Scientist: The starting design is a 72-residue minibinder against a bacterial transcriptional regulator of the BadM/Rrf2 family.

The target sequence is: MAVNTQFSIAVHILAGLGYRCGGNVTSSTLAHSVNTSPSFVRRILAKLSKARLVHTTTGKTGACCLARDPANITLLEVYQAVDAPKAFAIHKYNAQKPCPVSCQIKSSLEGVLHKTQQSLENSLAKITLADVISDLKRK

The binder starts as: SEEFERIMRRYDDLFDDFLLLSEDDKDEFLRLADRNQEAEEAYLNGGGSVEELRSIYNRMLALVEEAKRRAQ

Backbone model:
């Protein structure tokens, strides 16, 4: 699978909404900022809206704004909102009998990768959109 | 191609009515949107077809048109 950038684009969109005080931003402006197609941005906005991270209005001129204070939006919520793929996947090739490693490795790796994924998600849960915006403003 | 360009413009317009969809239909709409992204990339790389894009669009349009009928 090619690199999935939905998470980073979602964070870009949300930071853009939170960076500008008091104003609504159009999907067109966000597409320009990300430098990608309008339909891709609208797809991500739909996912963010379903997750209640943004408010949008109908129509092509629809305005977007954050649904919650940036300090109350975690990057884990954004990761989940775009259904970002797991960091690692287990290979799907059939086991080669009678090799004991080939027959057993996927079960062992499932446990390892589950713990690793939990650590990644726990890390994202500690980072807020406000942290990202604060970092942008220091540059 | 002309048909590719036309389908993608009409596809973008479908998002205007996303909020009218039921929660279940929002899930299906977004599943189809993810599949459309993959199909678009395949087409632009020479490995896909406009027929797949048309099929996805028609399925998404059906969701939107049903939602519009319920909203009347």
């Amino acid at each position: 699978m090619a690199v999935n950038t939905q998470f980073s684009i979602a964070v870009h969109i949300l930071a853009g909404l939170g960076y500008r005080c008091g104003g609504n931003v159009t999907s067109s402006t966000l597409a320009h900022s990300v430098n990608t197609s309008p339909s891709f941005v609208r797809r991500i906005l739909a996912k963010l809206s379903k997750a209640r991270l943004v408010h949008t209005t109908t129509g092509k001129t629809g305005a977007c704004c954050l649904a919650r204070d940036p300090a109350n939006i975690t990057l884990l919520e954004v990761y989940q909102a775009v259904d970002a793929p797991k960091a690692f996947a287990i290979h799907k090739y059939n086991a080669q009998k009678p090799c004991p490693v080939s027959c057993q490795i996927k079960s062992s790796l499932e446990g390892v990768l589950h713990k690793t994924q939990q650590s990644l998600e726990n890390s994202l849960a500690k980072i807020t959109l406000a942290d990202v915006i604060s970092d942008l403003k220091r540059k | 191609s002309e048909e590719f360009e036309r389908i993608m413009r009409r596809y973008d317009d479908l998002f205007d009515d996303f909020l009218l969809l039921s929660e279940d239909d929002k899930d299906e709409f977004l599943r189809l949107a993810d599949r459309n992204q993959e199909a678009e990339e395949a087409y632009l790389n020479g490995g896909g077809s406009v027929e797949e894009l048309r099929s996805i669009y028609n399925r998404m349009l059906a969701l939107v048109e049903e939602a519009k009928r319920r909203a009347q």

How does it sit?

Colleague: The structures and binding effects here are all computed predictions, not measurements. Two binder helices lie against a positively charged, largely helical patch. On the first, Tyr11 and Asp12 touch target Ser39, Phe15 rests on Arg42, Arg43 and Ala46, Phe18 meets Ala46, and Leu19 reaches Thr58 in a loop. Binder Asp12 and Asp16 form salt bridges with Arg42, and Asp13 with Lys60. On the second helix, Asp27 pairs with target Lys50, and Asp34 with Arg43 and Lys47. Binder Lys26, Leu30, Ala33 and Gln37 pack along those same three side chains.

Scientist: Take F15Y with A33N. Binder Phe15 and Ala33 both touch target Arg43, and the ring also covers Arg42 and Ala46. What happens?

Colleague: Predicted affinity decreases sharply, and the binder has no reliable placement. Both mutations add size and polarity around Arg43, which may disturb the packing, but their effects can't be separated here.

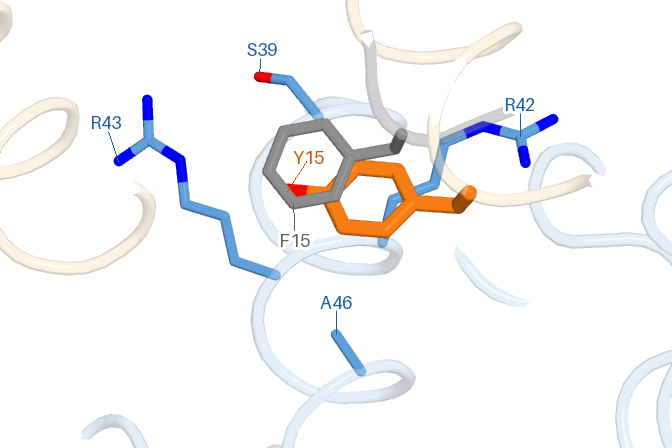
F15Y beside target Ser39, Arg42, Arg43 and Ala46, with the old side chain gray, the new one orange and target residues blue. Here and below, any dashes link polar atoms that lie close in one sampled model; a bond that most other predictions lack is treated as absent in the text.

Scientist: What about L30I? Binder Leu30 leans on target Lys47.

Colleague: That is predicted to improve binding, making this the best design so far. Ile30 keeps Lys47 and also reaches Ala46 and Lys50. Isoleucine branches closer to the backbone, which probably fits it better against the alanine and the hydrocarbon stems of the lysines.

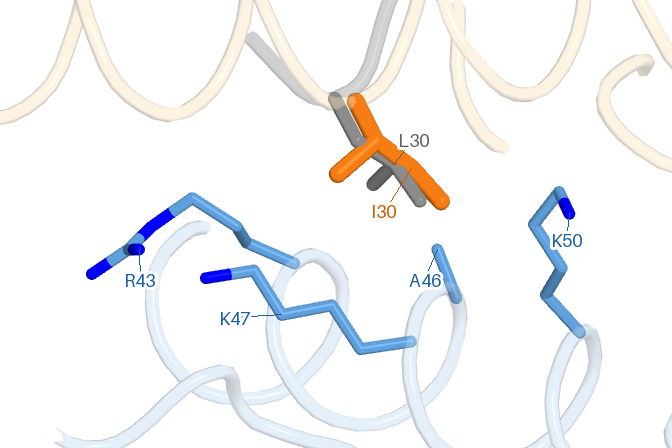
L30I with target Arg43, Ala46, Lys47 and Lys50.

Scientist: Suppose that design takes L19M and I30K. Binder Leu19 now touches target Thr57 and Thr58, while Ile30 sits against Ala46, Lys47 and Lys50.

Colleague: The pair is predicted to be very damaging, leaving the binding mode uncertain. A lysine facing two target lysines could be repelled, though the methionine may contribute too.

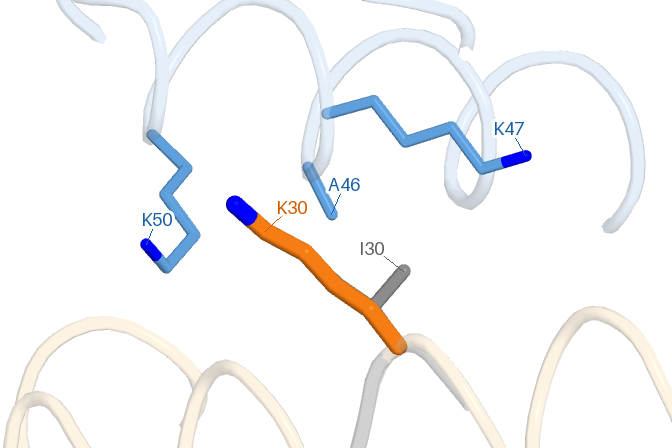
I30K, overlaid on the earlier design's pose, with target Ala46, Lys47 and Lys50.

Scientist: And A33R, where the binder's alanine lies against target Arg43?

Colleague: The modelled interaction gets much weaker, with no trustworthy arrangement of the chains. Arginine is far larger than alanine, so crowding is a likely cause, perhaps worsened by positive charge next to Arg43.

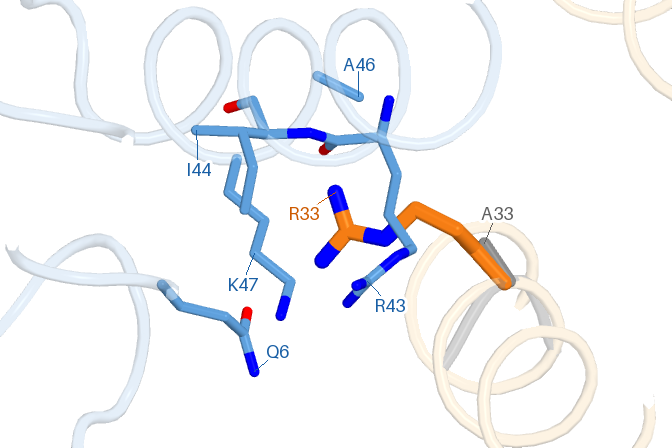
A33R, overlaid on the earlier design's pose, with target Gln6, Arg43, Ile44, Ala46 and Lys47.

Scientist: Binder Asp34 forms salt bridges with target Arg43 and Lys47. How does D34E fare?

Colleague: It is predicted to impair binding, so Asp34 stays. Glu34 keeps the salt bridges and adds packing on Arg43, so the contacts don't explain the loss. Possibly the longer side chain is more costly to hold in place.

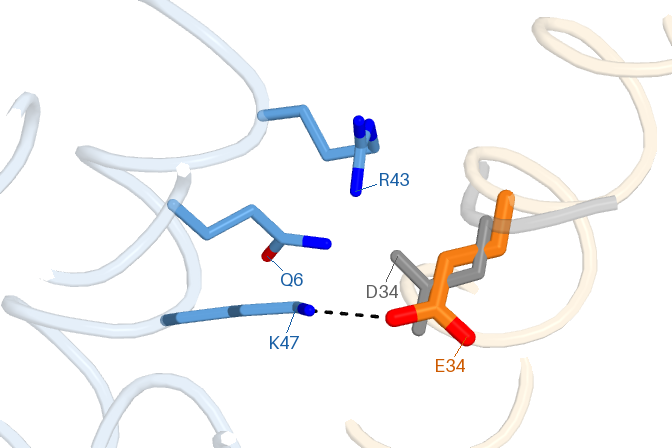
D34E with target Gln6, Arg43 and Lys47.

Scientist: Consider D12S. Binder Asp12 touches target Ser39 and has both a salt bridge and a backbone hydrogen bond with Arg42.

Colleague: Predicted affinity increases greatly, and Ser12 joins Ile30 in the best design so far. The serine gives up the salt bridge but keeps the hydrogen bond and the Ser39 contact. Binder Phe15 also regains a contact with Ala46 that had lapsed. A small, neutral residue may let the helix settle better, and with Asp16 available to pair with Arg42, the extra charge may be unnecessary.

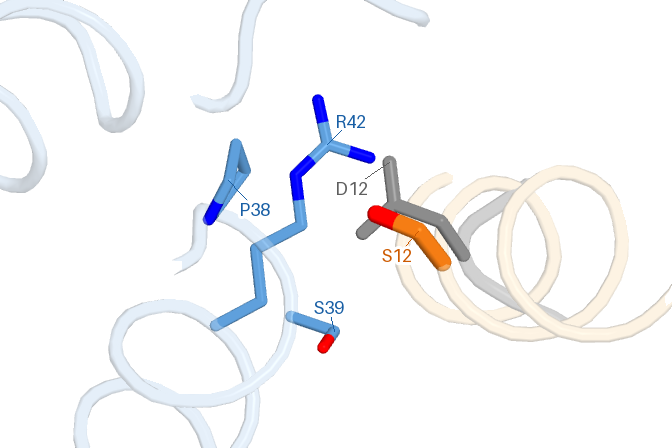
D12S with target Pro38, Ser39 and Arg42.

Scientist: On that background, what do F15Y and A33L do? Binder Phe15 covers target Arg42, Arg43 and Ala46, and Ala33 adjoins Arg43.

Colleague: Together they are predicted to be strongly deleterious, and no convincing complex emerges. Both enlarge side chains facing Arg43, so space may be short, but this variant can't apportion the effect.

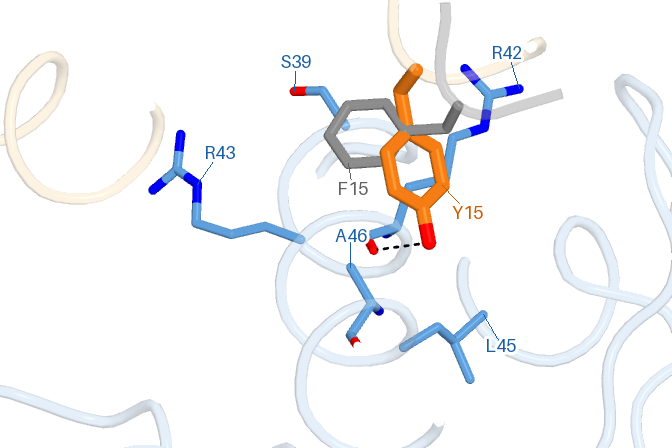
F15Y with target Ser39, Arg42, Arg43, Leu45 and Ala46.

Scientist: How about L19Y with I30A? Binder Leu19 contacts target Thr57 and Thr58, and Ile30 contacts Ala46, Lys47 and Lys50.

Colleague: The modelled interaction gets far weaker, and the binder's position becomes doubtful. Alanine probably can't fill the space that isoleucine does, while tyrosine may be too large beside the loop. Either could be responsible.

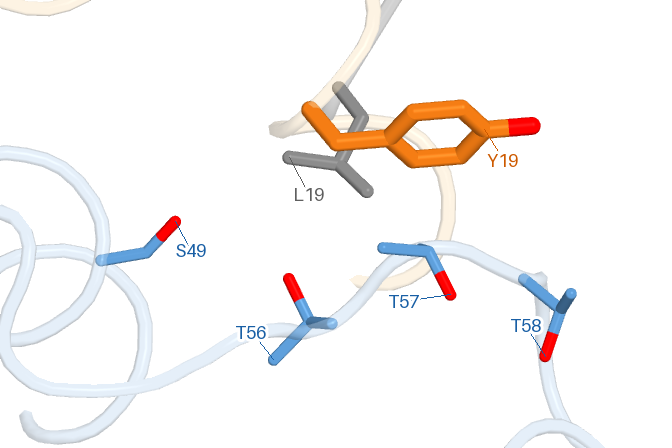
L19Y with target Ser49, Thr56, Thr57 and Thr58.

Scientist: What does A33M do to the spot where binder Ala33 meets target Arg43?

Colleague: It is predicted to impair binding severely, with no dependable fit. Methionine is flexible and uncharged, yet it fares poorly just as arginine does, which points to size as the shared problem.

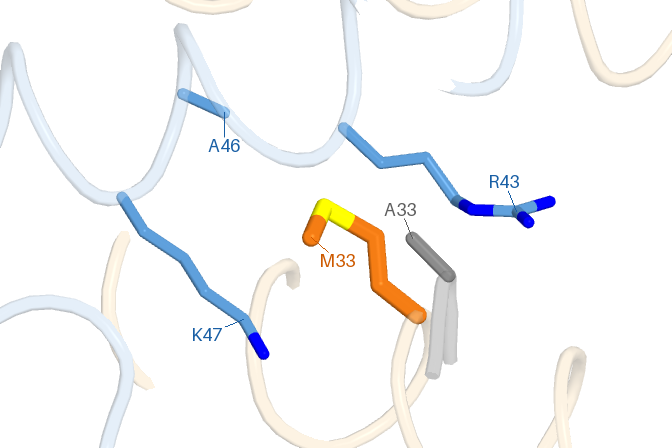
A33M with target Arg43, Ala46 and Lys47.

Scientist: And D34W, replacing the binder aspartate that pairs with target Arg43 and Lys47?

Colleague: Predicted affinity decreases steeply, and how the chains meet is unclear. Tryptophan can't form salt bridges, and its broad ring may not fit where the compact acid does.

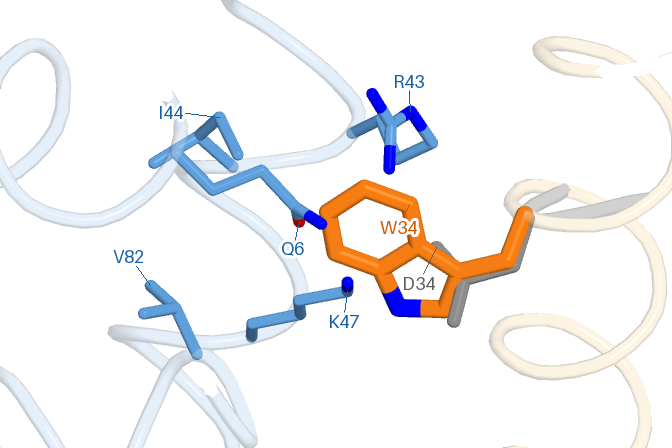
D34W, overlaid on the earlier design's pose, with target Gln6, Arg43, Ile44, Lys47 and Val82.

Scientist: Take L19W with Q37E. Binder Leu19 lies on target Thr57 and Thr58, and Gln37 on Phe40 and Arg43.

Colleague: This variant is predicted to be highly damaging. Glu37 keeps its neighbors and gains a salt bridge with Arg43, but Trp19 touches only Thr58. Binder Asp16 also loses its backbone hydrogen bond with Gly59 and its packing on Lys60. The large ring may push the helix away from that loop, although neither mutation is seen alone.

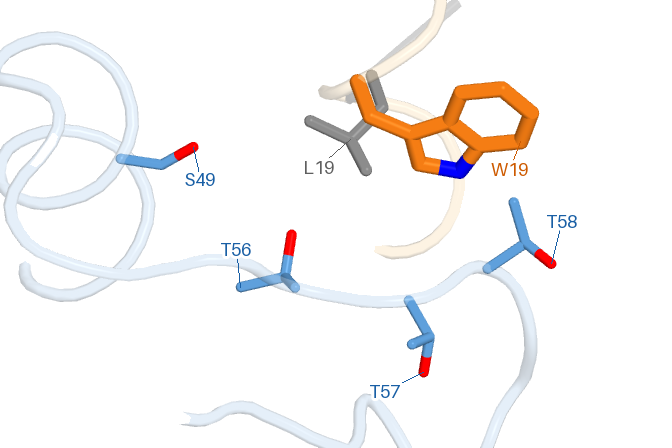
L19W with target Ser49, Thr56, Thr57 and Thr58.

Scientist: What of Y11Q with D34Q? Binder Tyr11 rests on target Ser39, and Asp34 pairs with Arg43 and Lys47.

Colleague: A large decrease in affinity is predicted, and the binder finds no well-defined position. Gln34 lacks the charge needed for salt bridges, and Gln11 lacks the ring that covers Ser39. Either loss could matter.

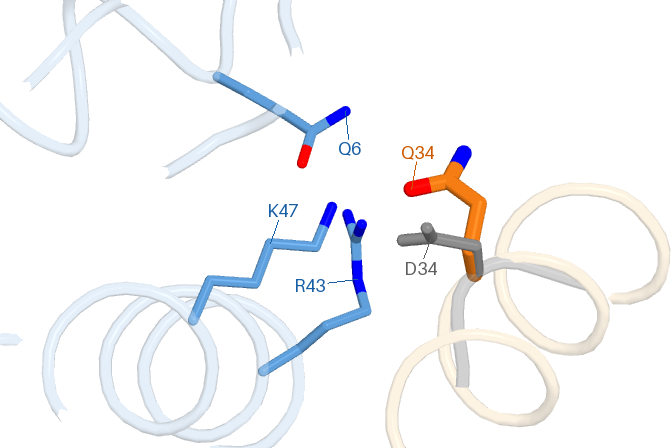
D34Q, overlaid on the earlier design's pose, with target Gln6, Arg43 and Lys47.

Scientist: Consider L19N with L44K. Binder Leu19 touches target Thr57 and Thr58, while binder Leu44 has no lasting contact with the target.

Colleague: The combination is predicted to be advantageous, so both mutations enter the best design so far. Asn19 hydrogen-bonds with Thr56 on a target strand, including its backbone, and Lys44 still makes no consistent contact. A short amide plausibly suits that polar edge better than leucine does, but an indirect contribution from Lys44 can't be excluded.

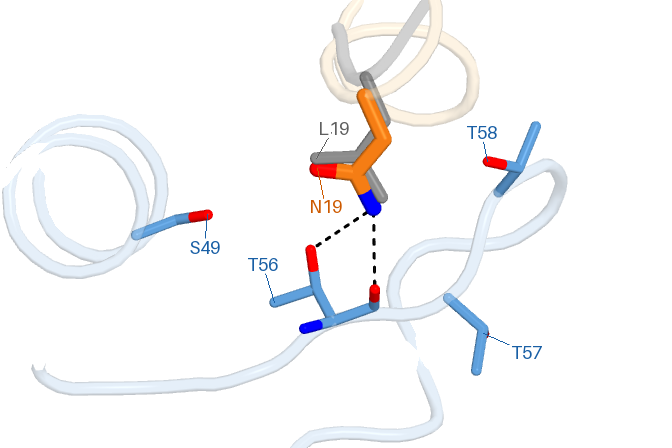
L19N with target Ser49, Thr56, Thr57 and Thr58.

Scientist: From there, what about M8V with F15M? Binder Met8 only grazes target Ser39, and Phe15 spans Arg42, Arg43 and Ala46.

Colleague: The modelled interaction gets much weaker, and the docking is unreliable. Losing the flat ring against the arginines seems the likelier cause, though valine is less comfortable in a helix than methionine and could play a part.

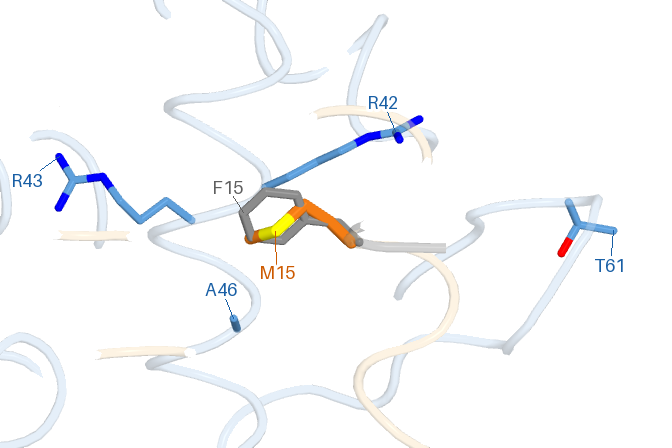
F15M with target Arg42, Arg43, Ala46 and Thr61.

Scientist: How does A33L behave alone, with binder Ala33 still against target Arg43?

Colleague: It is predicted to be severely deleterious, and no credible placement remains. Leucine, methionine and arginine each have this effect unaccompanied, suggesting that the helix passes too close to Arg43 for a large side chain.

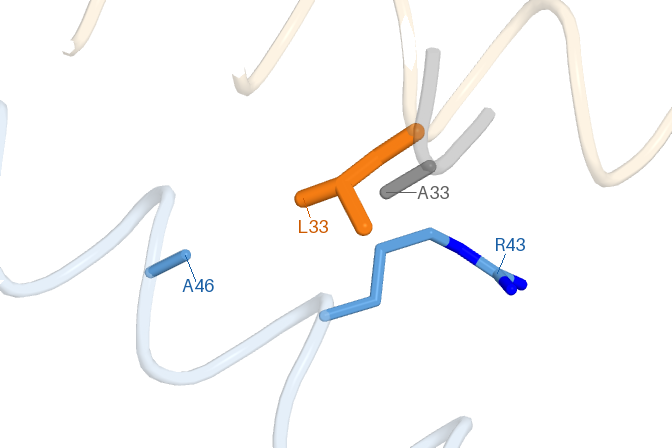
A33L with target Arg43 and Ala46.

Scientist: And F15Y alone, changing the binder ring that covers target Arg42, Arg43 and Ala46?

Colleague: Predicted affinity decreases, though less than when position 33 also changes in the earlier designs. Tyr15 stays on the arginines but loses Ala46. Accommodating the hydroxyl may shift the ring off that small nonpolar surface.

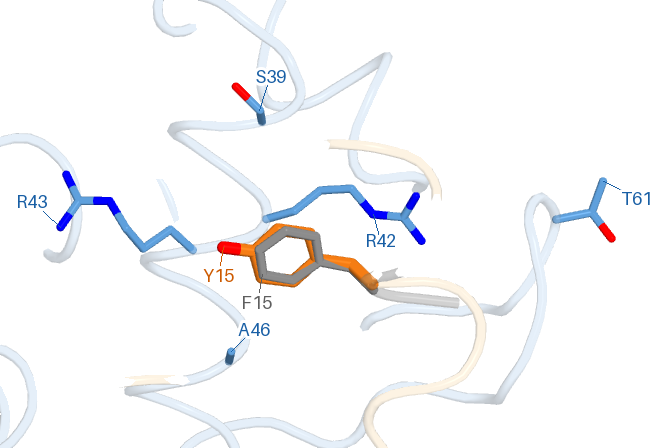
F15Y with target Ser39, Arg42, Arg43, Ala46 and Thr61.

Scientist: What happens with D13N and F18H? Binder Asp13 now just brushes target Arg42, and Phe18 sits on Ala46.

Colleague: They are predicted to impair binding greatly. Asn13 still brushes Arg42 and His18 still meets Ala46, so the contacts offer no explanation. Less negative charge near a positive surface could contribute, as could a more polar ring over the alanine.

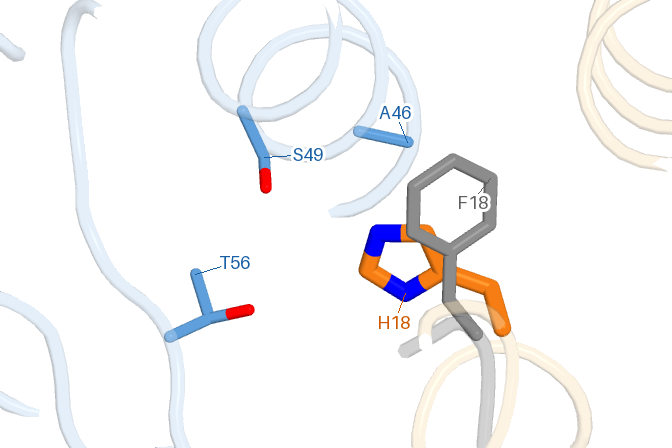
F18H with target Ala46, Ser49 and Thr56.

Scientist: In the best design so far, binder Glu23 has a salt bridge with target Lys50. What does E23D do?

Colleague: It is predicted to be about neutral, and Glu23 is kept. The shorter Asp23 no longer holds any regular contact with the target. That salt bridge probably adds little, perhaps because binder Asp27 also pairs with Lys50.

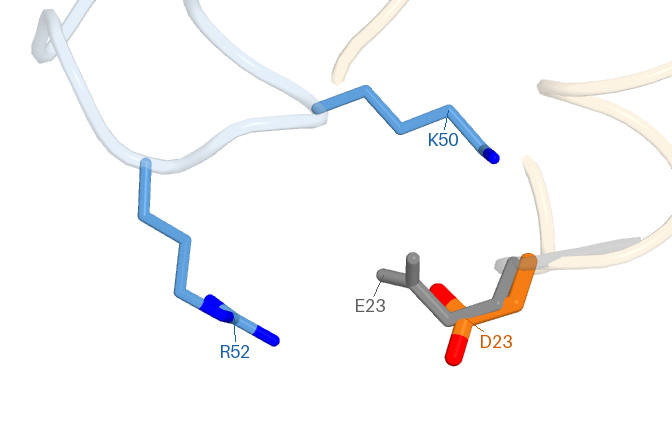
E23D with target Lys50 and Arg52.

Scientist: Which design is best overall?

Colleague: The one carrying D12S, L19N, L30I and L44K. Its interface is modelled with confidence, and it is predicted to bind far better than the starting design.

Its sequence is: SEEFERIMRRYSDLFDDFNLLSEDDKDEFIRLADRNQEAEEAYKNGGGSVEELRSIYNRMLALVEEAKRRAQ

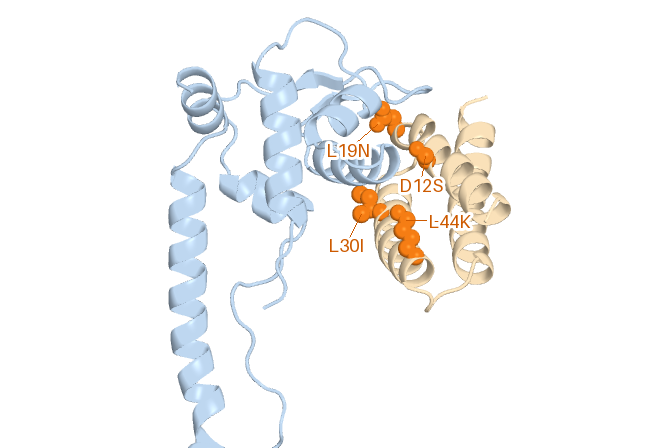
The whole final complex, with the target pale blue, the binder pale orange and side chains that differ from the start as orange spheres.

Scientist: So what does this target want from a binder?

Colleague: The predictions favor close nonpolar packing around target Ala46 and the neighboring arginines and lysines. On the binder, that means phenylalanine at 15, isoleucine at 30 and a residue as small as alanine at 33. Tyr11 and Phe18 are worth keeping too, although the evidence comes only from paired mutations.

Negative charge is favored selectively. Binder Asp34 suits target Arg43 and Lys47 better than a longer acid does, while Asp16 and Asp27 pair with Arg42 and Lys50. Position 12 does much better with a small, neutral serine, and the salt bridge from 23 appears dispensable. At 19, the favored design has an asparagine hydrogen-bonding with target Thr56, with the caveat that it arrives alongside Lys44.

The predictions argue against bulk at binder position 33, an added hydroxyl at 15, and lengthening or removing the acid at 34. Less certainly, they also disfavor large rings at 19 and lysine or alanine at 30.